How does a binder grip a surface that offers many acidic side chains and only scattered hydrocarbon? Charged groups give up water reluctantly, so they need well-placed partners, while nonpolar patches need a close fit. The target here is an archaeal inosine-5'-monophosphate dehydrogenase, possibly just one domain of it, and the binder is a nanobody, numbered sequentially along its chain. Every structure and outcome below is computed, and none is measured.

Target: MSALVKDYMTRKIEVVAPDDSVLSAIELMVEHDQGSVIVIDENDKVIGIFTERDVLRHYLTNQSKFLHLKVSEVMSSPVHTVPETMKVSEALGIMNKKNVRRLPVVDNDGKMIGFVSWKELFTKVPKELL

Starting nanobody: DVQLQESGGGSVQAGGSLTLSCTASGLVSSIRTMGWYRQAPGKERELIATITSRGITAYKDSVQGRFIITRDNTGDNTKSTVTLQMNRLKPEDTAVYYCNTVSSGDYKKTWGQGTRVTVSS

Here is the predicted structure of the unmutated complex.
């Protein structure tokens, strides 16, 4: 049988709303030592990702205004999401193709319910199930 | 859950000062940032100031240098208070002011009733 995303995903998520400040997003990234944070709307839908690359891309043009901007103004979109029923092997393939280390996991209604990471899948999933 | 209570609004002439207060209660140990928003009639709610648990602040350009956000990082762990000192007020600052939080593990915003600030010319 195949290993599924739902069996290995992280259900405790650290996310921000689109109208949260860039300062709030960076604080979460620093606190959790994460290179990115997922942006979700009031309906729990994934609408973007804010990354270290976005900080580099946008800081110089905004300077003192940067930390006050809304995350939605500087985030990357769209974001590739996966269903919880996806095979881990397929999710790893998507991460490789998209050059991303994490994918948001959504339910049948498109609501974010967790995420999977390359590191967690590679270290926790038995090799014979990949 | 976090409950929010704003206070300190009122009417003032241009050039005056007001101090707003916001008390968060409930699960306050999870709060990472607190911020002030405002909404003028017919306009969208806008973020004007943010403060982190570390005391790092960010301001909207139009209030930078006039408004000071501070956060009580001491004392009672069942409540958290943020204050907005508003100086050199302008008629354009007239709005209902709301505070809000961003918490670890929970991103959904809880909005209070707000506190009205009216600045007359």
């Amino acid at each position: 049988m195949s290993a599924l995303v739902k069996d290995y995903m992280t259900r405790k998520i650290e996310v921000v709303a689109p109208d949260d400040s860039v300062l709030s997003a960076i604080e979460l990234m620093v606190e959790h030592d994460q290179g990115s944070v997922i942006v979700i709307d009031e309906n729990d839908k994934v609408i973007g990702i804010f990354t270290e690359r976005d900080v580099l891309r946008h800081y110089l043009t905004n300077q003192s205004k940067f930390l006050h901007l809304k995350v939605s103004e500087v985030m990357s979109s769209p974001v590739h999401t996966v269903p919880e029923t996806m095979k881990v092997s397929e999710a790893l393939g998507i991460m490789n193709k998209k050059n991303v280390r994490r994918l948001p996991v959504v339910d049948n209604d498109g609501k974010m319910i967790g995420f999977v990471s390359w590191k967690e899948l590679f270290t926790k999933v038995p090799k014979e199930l990949l | 859950d976090v409950q929010l209570q704003e206070s300190g609004g009122g009417s003032v002439q241009a050039g005056g000062s007001l101090t707003l207060s916001c008390t968060a209660s409930g699960l306050v140990s999870s709060i990472r940032t607190m911020g002030w928003y405002r909404q003028a009639p017919g306009k969208e709610r806008e973020l004007i100031a943010t403060i982190t648990s570390r005391g790092i602040t960010a301001y909207k350009d139009s209030v930078q240098g006039r408004f000071i956000i501070t956060r009580d990082n001491t004392g009672d762990n069942t409540k958290s208070t943020v204050t907005l000192q508003m100086n050199r007020l302008k008629p354009e600052d007239t709005a209902v002011y709301y505070c809000n939080t961003v918490s670890s593990g929970d991103y959904k915003k809880t909005w209070g009733q707000g506190t009205r600030v009216t600045v007359s010319s």

Each round alters the binder, beginning from the best design so far.

## Round 1

Would one expect R32M + T50V to weaken binding? Yes, a large loss is predicted. The binder's Arg32, in CDR1, forms a salt bridge with target Glu31, and Thr50, in CDR2, rests against target Leu23. The variant cannot be placed reliably. Losing the charge pair is a plausible cause, though Val50 may contribute.

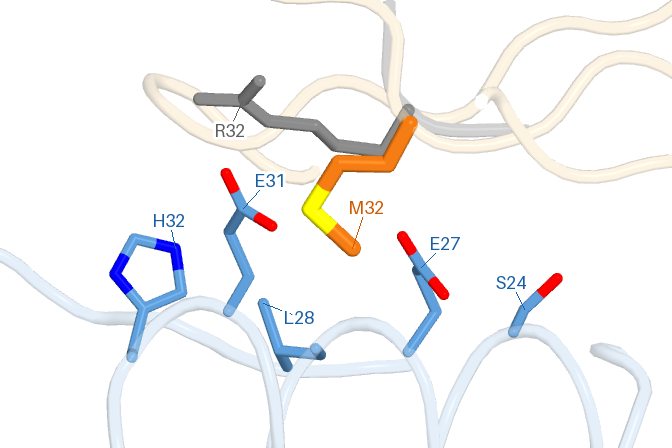
R32M near target Glu27 and Glu31, with the old side chain gray, the new one orange and target residues blue. Only one of the repeated predictions is pictured each time, with dashes for its possible hydrogen bonds; only those that persist from model to model count as bonds in the text.

## Round 2

Is R32D + Y59F worth making? Probably not; predicted binding falls steeply, again without a trustworthy pose. Asp32 would put a negative charge near target Glu31, which suggests repulsion. Tyr59, in CDR2, only grazes target His68 to begin with.

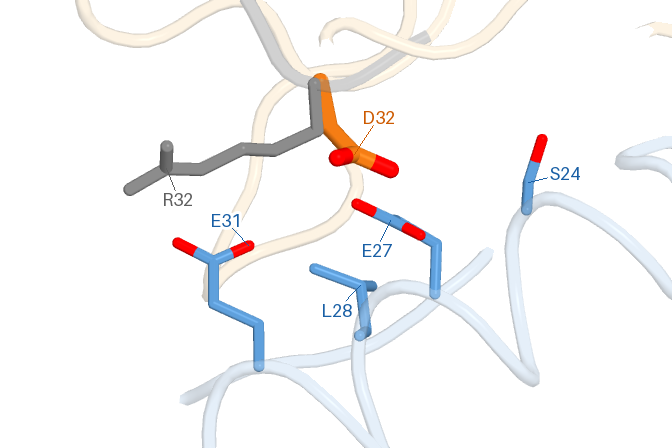
R32D laid onto the earlier pose, near target Glu27 and Glu31.

## Round 3

Does binding go up, down or stay flat after R54K + I56W? Flat, by prediction. In CDR2, Lys54 loses the salt bridge that Arg54 makes with target Glu27, while Trp56 covers target Leu23 as Ile56 does. Binder Thr52 gains a hydrogen bond to Glu27, and other gains and losses seem to cancel. The starting design stays.

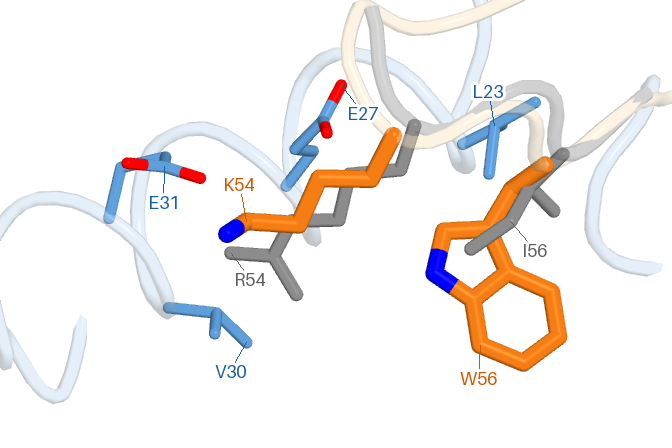
R54K + I56W beside target Leu23 and Glu27.

## Round 4

Does R54K + Y107W leave binding better or worse? Worse, in the prediction, with no dependable pose. Tyr107, in CDR3, lies against target Val15 and Ile40 and hydrogen-bonds to Asp44. Tryptophan is bulkier and lacks the hydroxyl. Since round 3 tolerates Lys54, suspicion falls on Trp107.

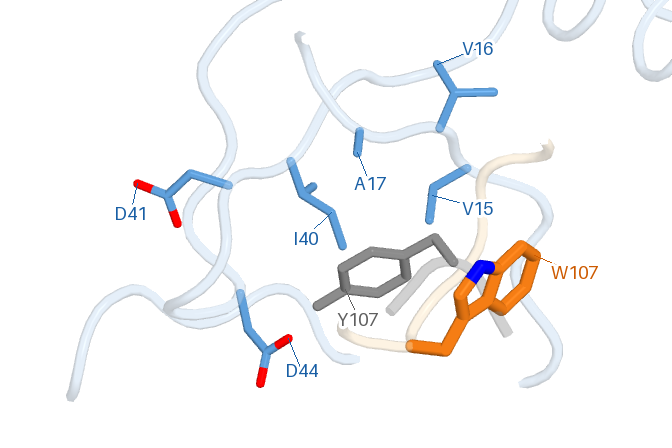
Y107W laid onto the earlier pose, near target Val15, Ile40 and Asp44.

## Round 5

Should V102A + S104Y weaken binding? No, stronger binding is anticipated. In CDR3, Val102's contact with target Ser24 gives way to a backbone hydrogen bond from Ala102. Ser104 only skims the target, whereas Tyr104 bonds through its backbone to target Asp20. The loop may sit more favorably, despite contacts lost elsewhere. Both changes carry forward.

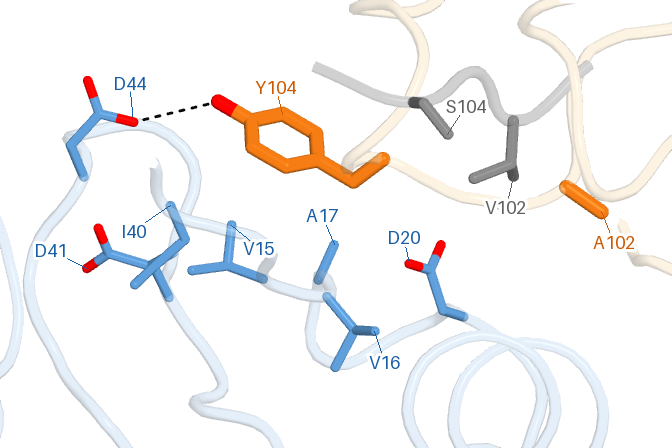
V102A + S104Y near target Val16 and Asp20, with the old binder laid onto the new pose.

## Round 6

Is T33P + D106R worthwhile? Probably, yes; a gain in binding is predicted. Pro33, in CDR1, keeps Thr33's contact with target Ser24 and also reaches Glu27. In CDR3, Asp106 has no lasting contact, while Arg106 brushes target Ile40 and Asp44. Proline may stiffen its loop, and a positive charge may suit the acidic surroundings. Both are kept.

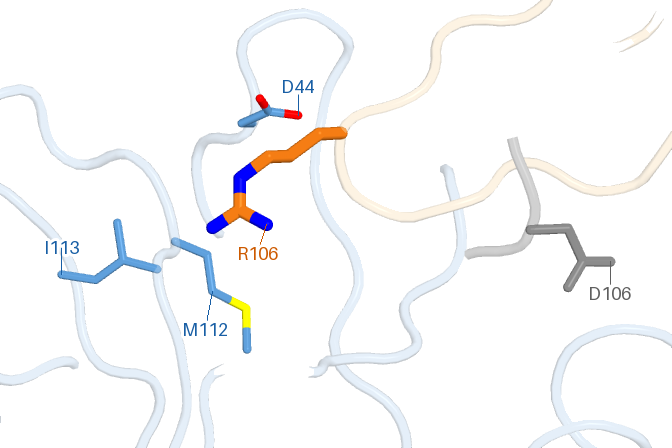
D106R near target Asp44 and Met112, with the old binder laid onto the new pose.

## Round 7

Up, down or flat after S103T + Y104S? Predicted binding is flat. The backbone hydrogen bond to target Asp20 passes from Ser103 to Ser104, and Thr103 settles against target Ser24. Tyr104 only grazes target Val15 at this stage, so its ring may have little to lose. Neither change is kept.

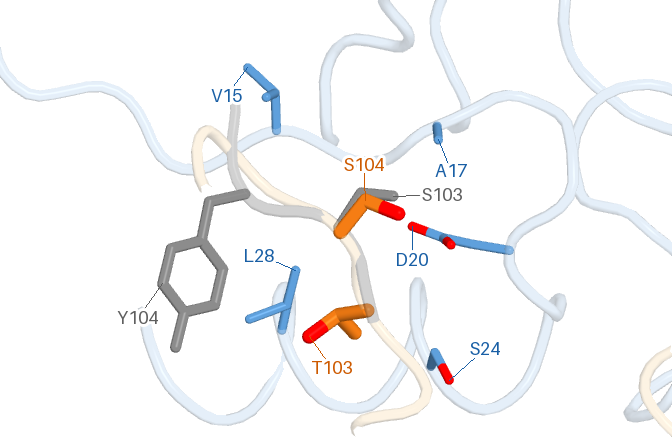
S103T + Y104S near target Asp20 and Ser24.

## Round 8

Is binding better or worse with R32I + T52A? Worse, as modelled. Arg32 by now pairs with target Glu14, and Ile32 finds no steady partner. Ala52 touches target Leu23 and Glu27 as Thr52 does. The lost charge pair is the likelier cause, in keeping with rounds 1 and 2.

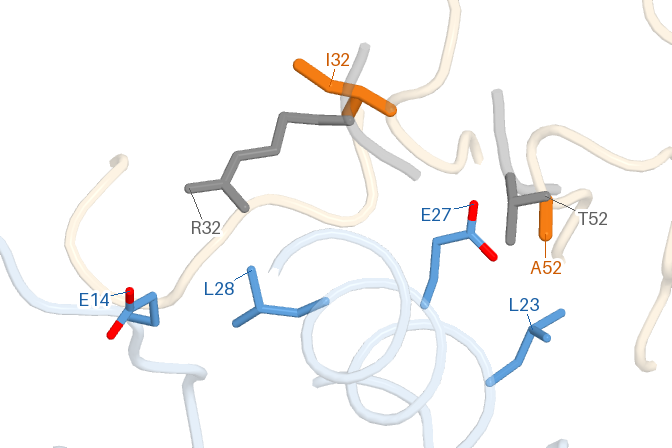
R32I + T52A near target Glu14, Leu23 and Glu27.

## Round 9

Would one anticipate weaker binding from T50D + K109R? No, the prediction improves. Thr50 leans on target Leu23, whereas Asp50 hydrogen-bonds to target Ser21, whose hydroxyl suits a carboxylate. In CDR3, Arg109 preserves Lys109's salt bridge with target Asp19. The new bond may explain the gain, but neither change is tested alone. Both carry forward.

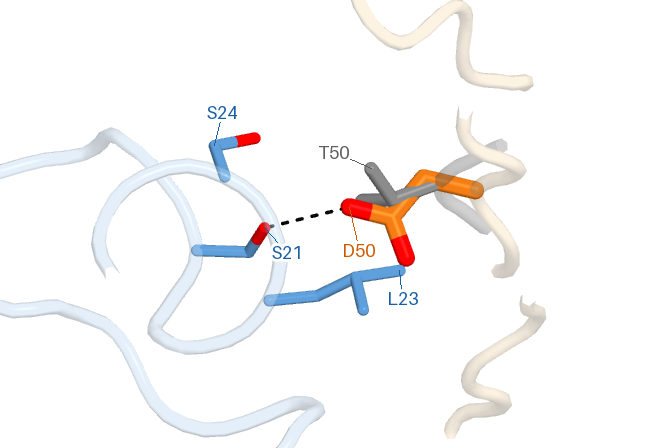
T50D beside target Ser21, Leu23 and Ser24.

## Round 10

Is there a case for P33S + D50T? Probably not; binding is predicted to fall sharply. Ser33 hydrogen-bonds to target Ser24, which Pro33 simply rests against, and Thr50 touches Ser21 and Leu23 without Asp50's hydrogen bond. The pose shifts, and binder Ser103 and Tyr104 lose their backbone bonds to target Asp20. The original pair may help hold CDR3 in register.

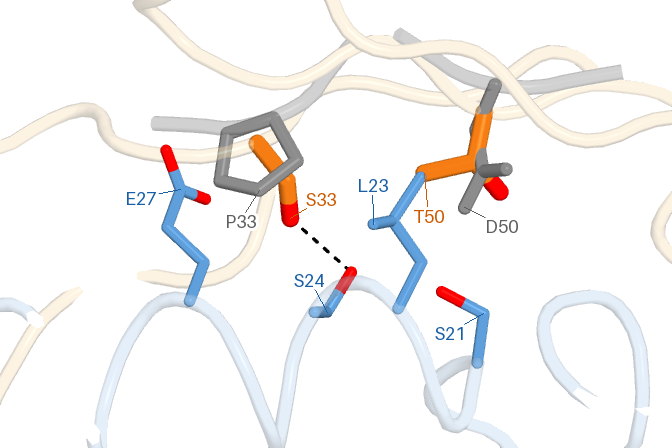
P33S + D50T near target Ser21, Leu23 and Ser24.

## Round 11

Which way does binding move after D50P + I56L? Down, by prediction. Pro50 contacts target Ser21 and Leu23 but cannot replace Asp50's hydrogen bond, and Leu56 largely lets go of Leu23. Again the pose shifts, and binder Tyr104 loses target Val16 and Asp20. This supports an anchoring role for Asp50 without isolating it.

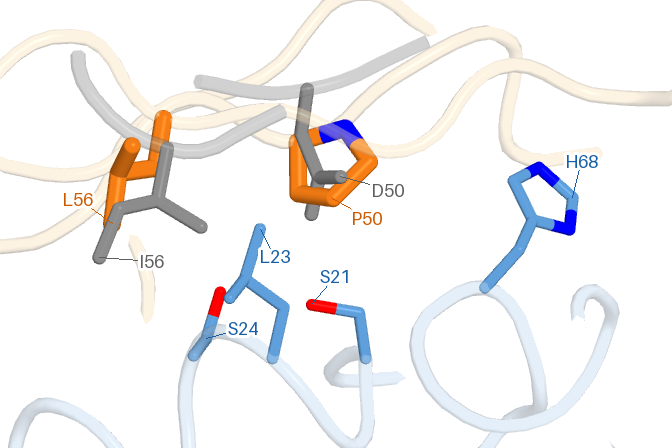
D50P + I56L near target Ser21 and Leu23.

## Round 12

Does T52Y + A102E help or hurt? It hurts predicted binding badly, and no credible pose emerges. Thr52 sits against target Leu23 and Glu27, where a ring may not fit. Ala102 lies near target Asp20 and Ser24, where glutamate could bring both crowding and repulsion.

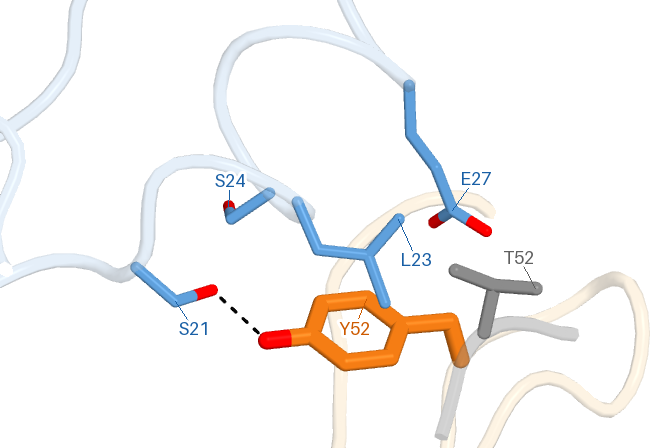
T52Y beside target Leu23 and Glu27.

## Round 13

Should Y59N + Y104T lower binding? Yes, weaker binding is anticipated. Asn59 grazes target His68 just as Tyr59 does. Tyr104, however, now lies against target Val16, Ser24 and Leu28, with hydrogen bonds to Asp20 and the Ser24 backbone. Thr104 keeps none of this and is probably too short to fill the space.

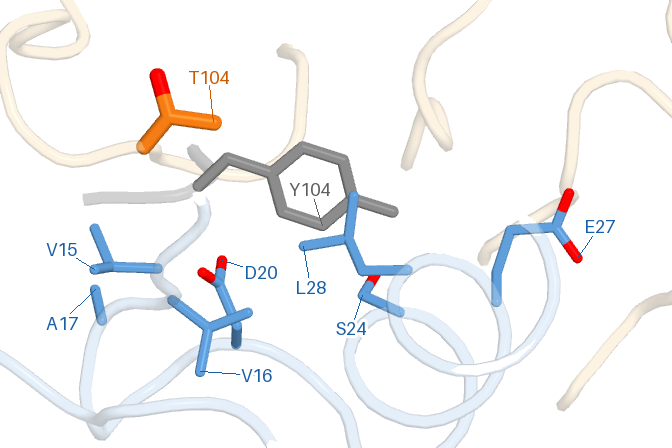
Y104T near target Val16, Asp20, Ser24 and Leu28.

## Round 14

Is I51V + Y104R worth it? Not for binding; little difference is expected. Val51, in CDR2, gives up a marginal touch on target Leu23. Arg104 retains the backbone bond to target Asp20, reaches Ser24 and Leu28, and forms a salt bridge with Glu27 as binder Arg54 loses its own. A long side chain apparently can stand in for the ring. Neither change is kept.

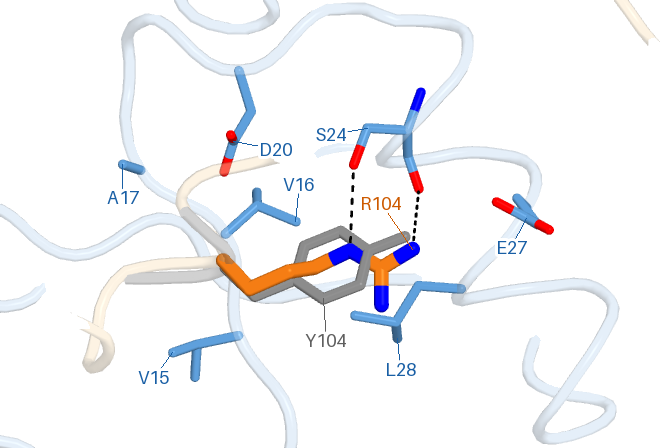
Y104R near target Asp20, Ser24, Glu27 and Leu28.

## Round 15

Up, down or flat with A58V + S103F? Down, in the model. Val58, in CDR2, meets target Leu23, Leu67 and His68 as Ala58 does. Phe103 spreads over target Val15, Val16, Ala17 and Ile40 but loses serine's side-chain bond to Asp20, and binder Tyr104 loses its hold on Asp20 and Ser24. The added nonpolar contact seems not to repay those losses.

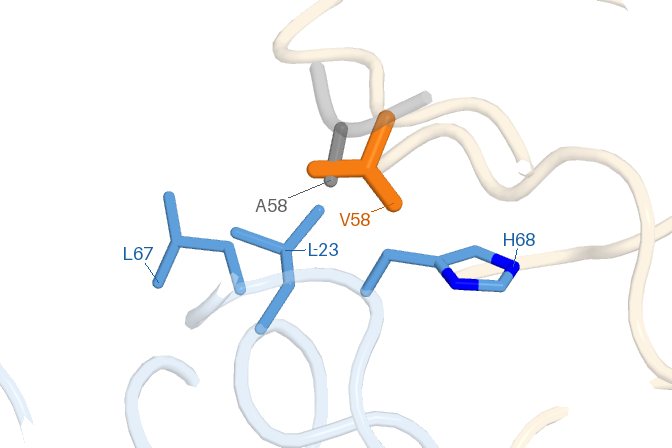
A58V beside target Leu23, Leu67 and His68.

## Round 16

Does A58N + Y104V leave binding better or worse? Much worse, by prediction. Asn58 gains hydrogen bonds to target His68 and the Leu67 backbone but leaves Leu23, as does binder Ile56. Val104, like Thr104, holds no steady contact, and Ser103 loses its backbone bond to target Asp20. Both ends of the interface appear to loosen.

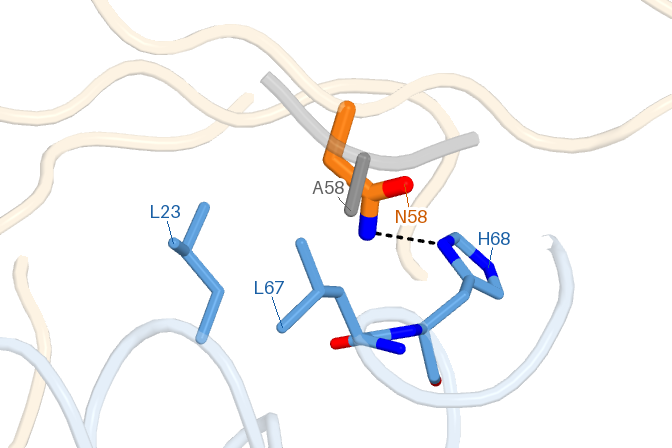
A58N beside target Leu23, Leu67 and His68.

## What this target wants

The best design overall comes from round 9 and carries T33P + T50D + V102A + S104Y + D106R + K109R. Its predicted binding is far better than the start's, and its interface is modelled with confidence.

Final nanobody: DVQLQESGGGSVQAGGSLTLSCTASGLVSSIRPMGWYRQAPGKERELIADITSRGITAYKDSVQGRFIITRDNTGDNTKSTVTLQMNRLKPEDTAVYYCNTASYGRYKRTWGQGTRVTVSS

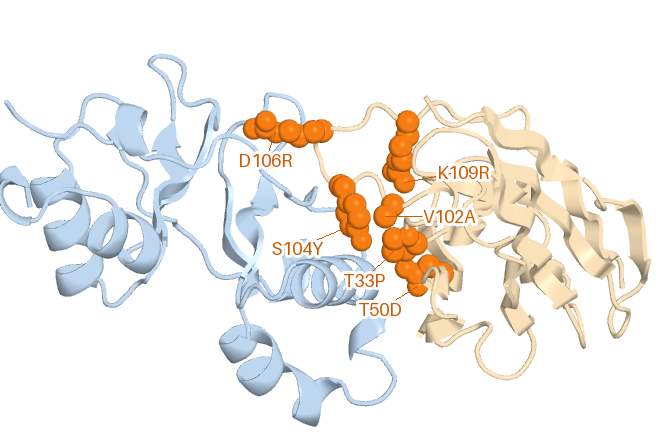
The final complex, with the target pale blue, the binder pale orange and side chains that differ from the start as orange spheres.

The predictions favor compact, largely nonpolar cover for target Leu23, supplied by binder Thr52, Ile56 and Ala58, although position 56 also tolerates tryptophan. Framework Leu47 and Lys60 hold target His68, and Asp61 pairs with target Lys65. Asp50, bonded to target Ser21, and Pro33, against Ser24, are best kept together.

In CDR3, they favor a small residue at 102, serine at 103 to engage target Asp20, and, once Asp50 and Arg109 are present, a long side chain at 104, either tyrosine or arginine. Positive charges at 54 and 109 meet target Glu27 and Asp19. Arg32 also looks worth keeping, since every variant lacking it fares worse, though it has no steady contact in the final model.

Because changes come in pairs, individual blame remains an inference. On that basis, the predictions disfavor acids at 32 or 102, bulky rings at 52, 103 or 107, short branched residues at 104, and new contacts bought at the cost of the hydrogen bonds to target Asp20.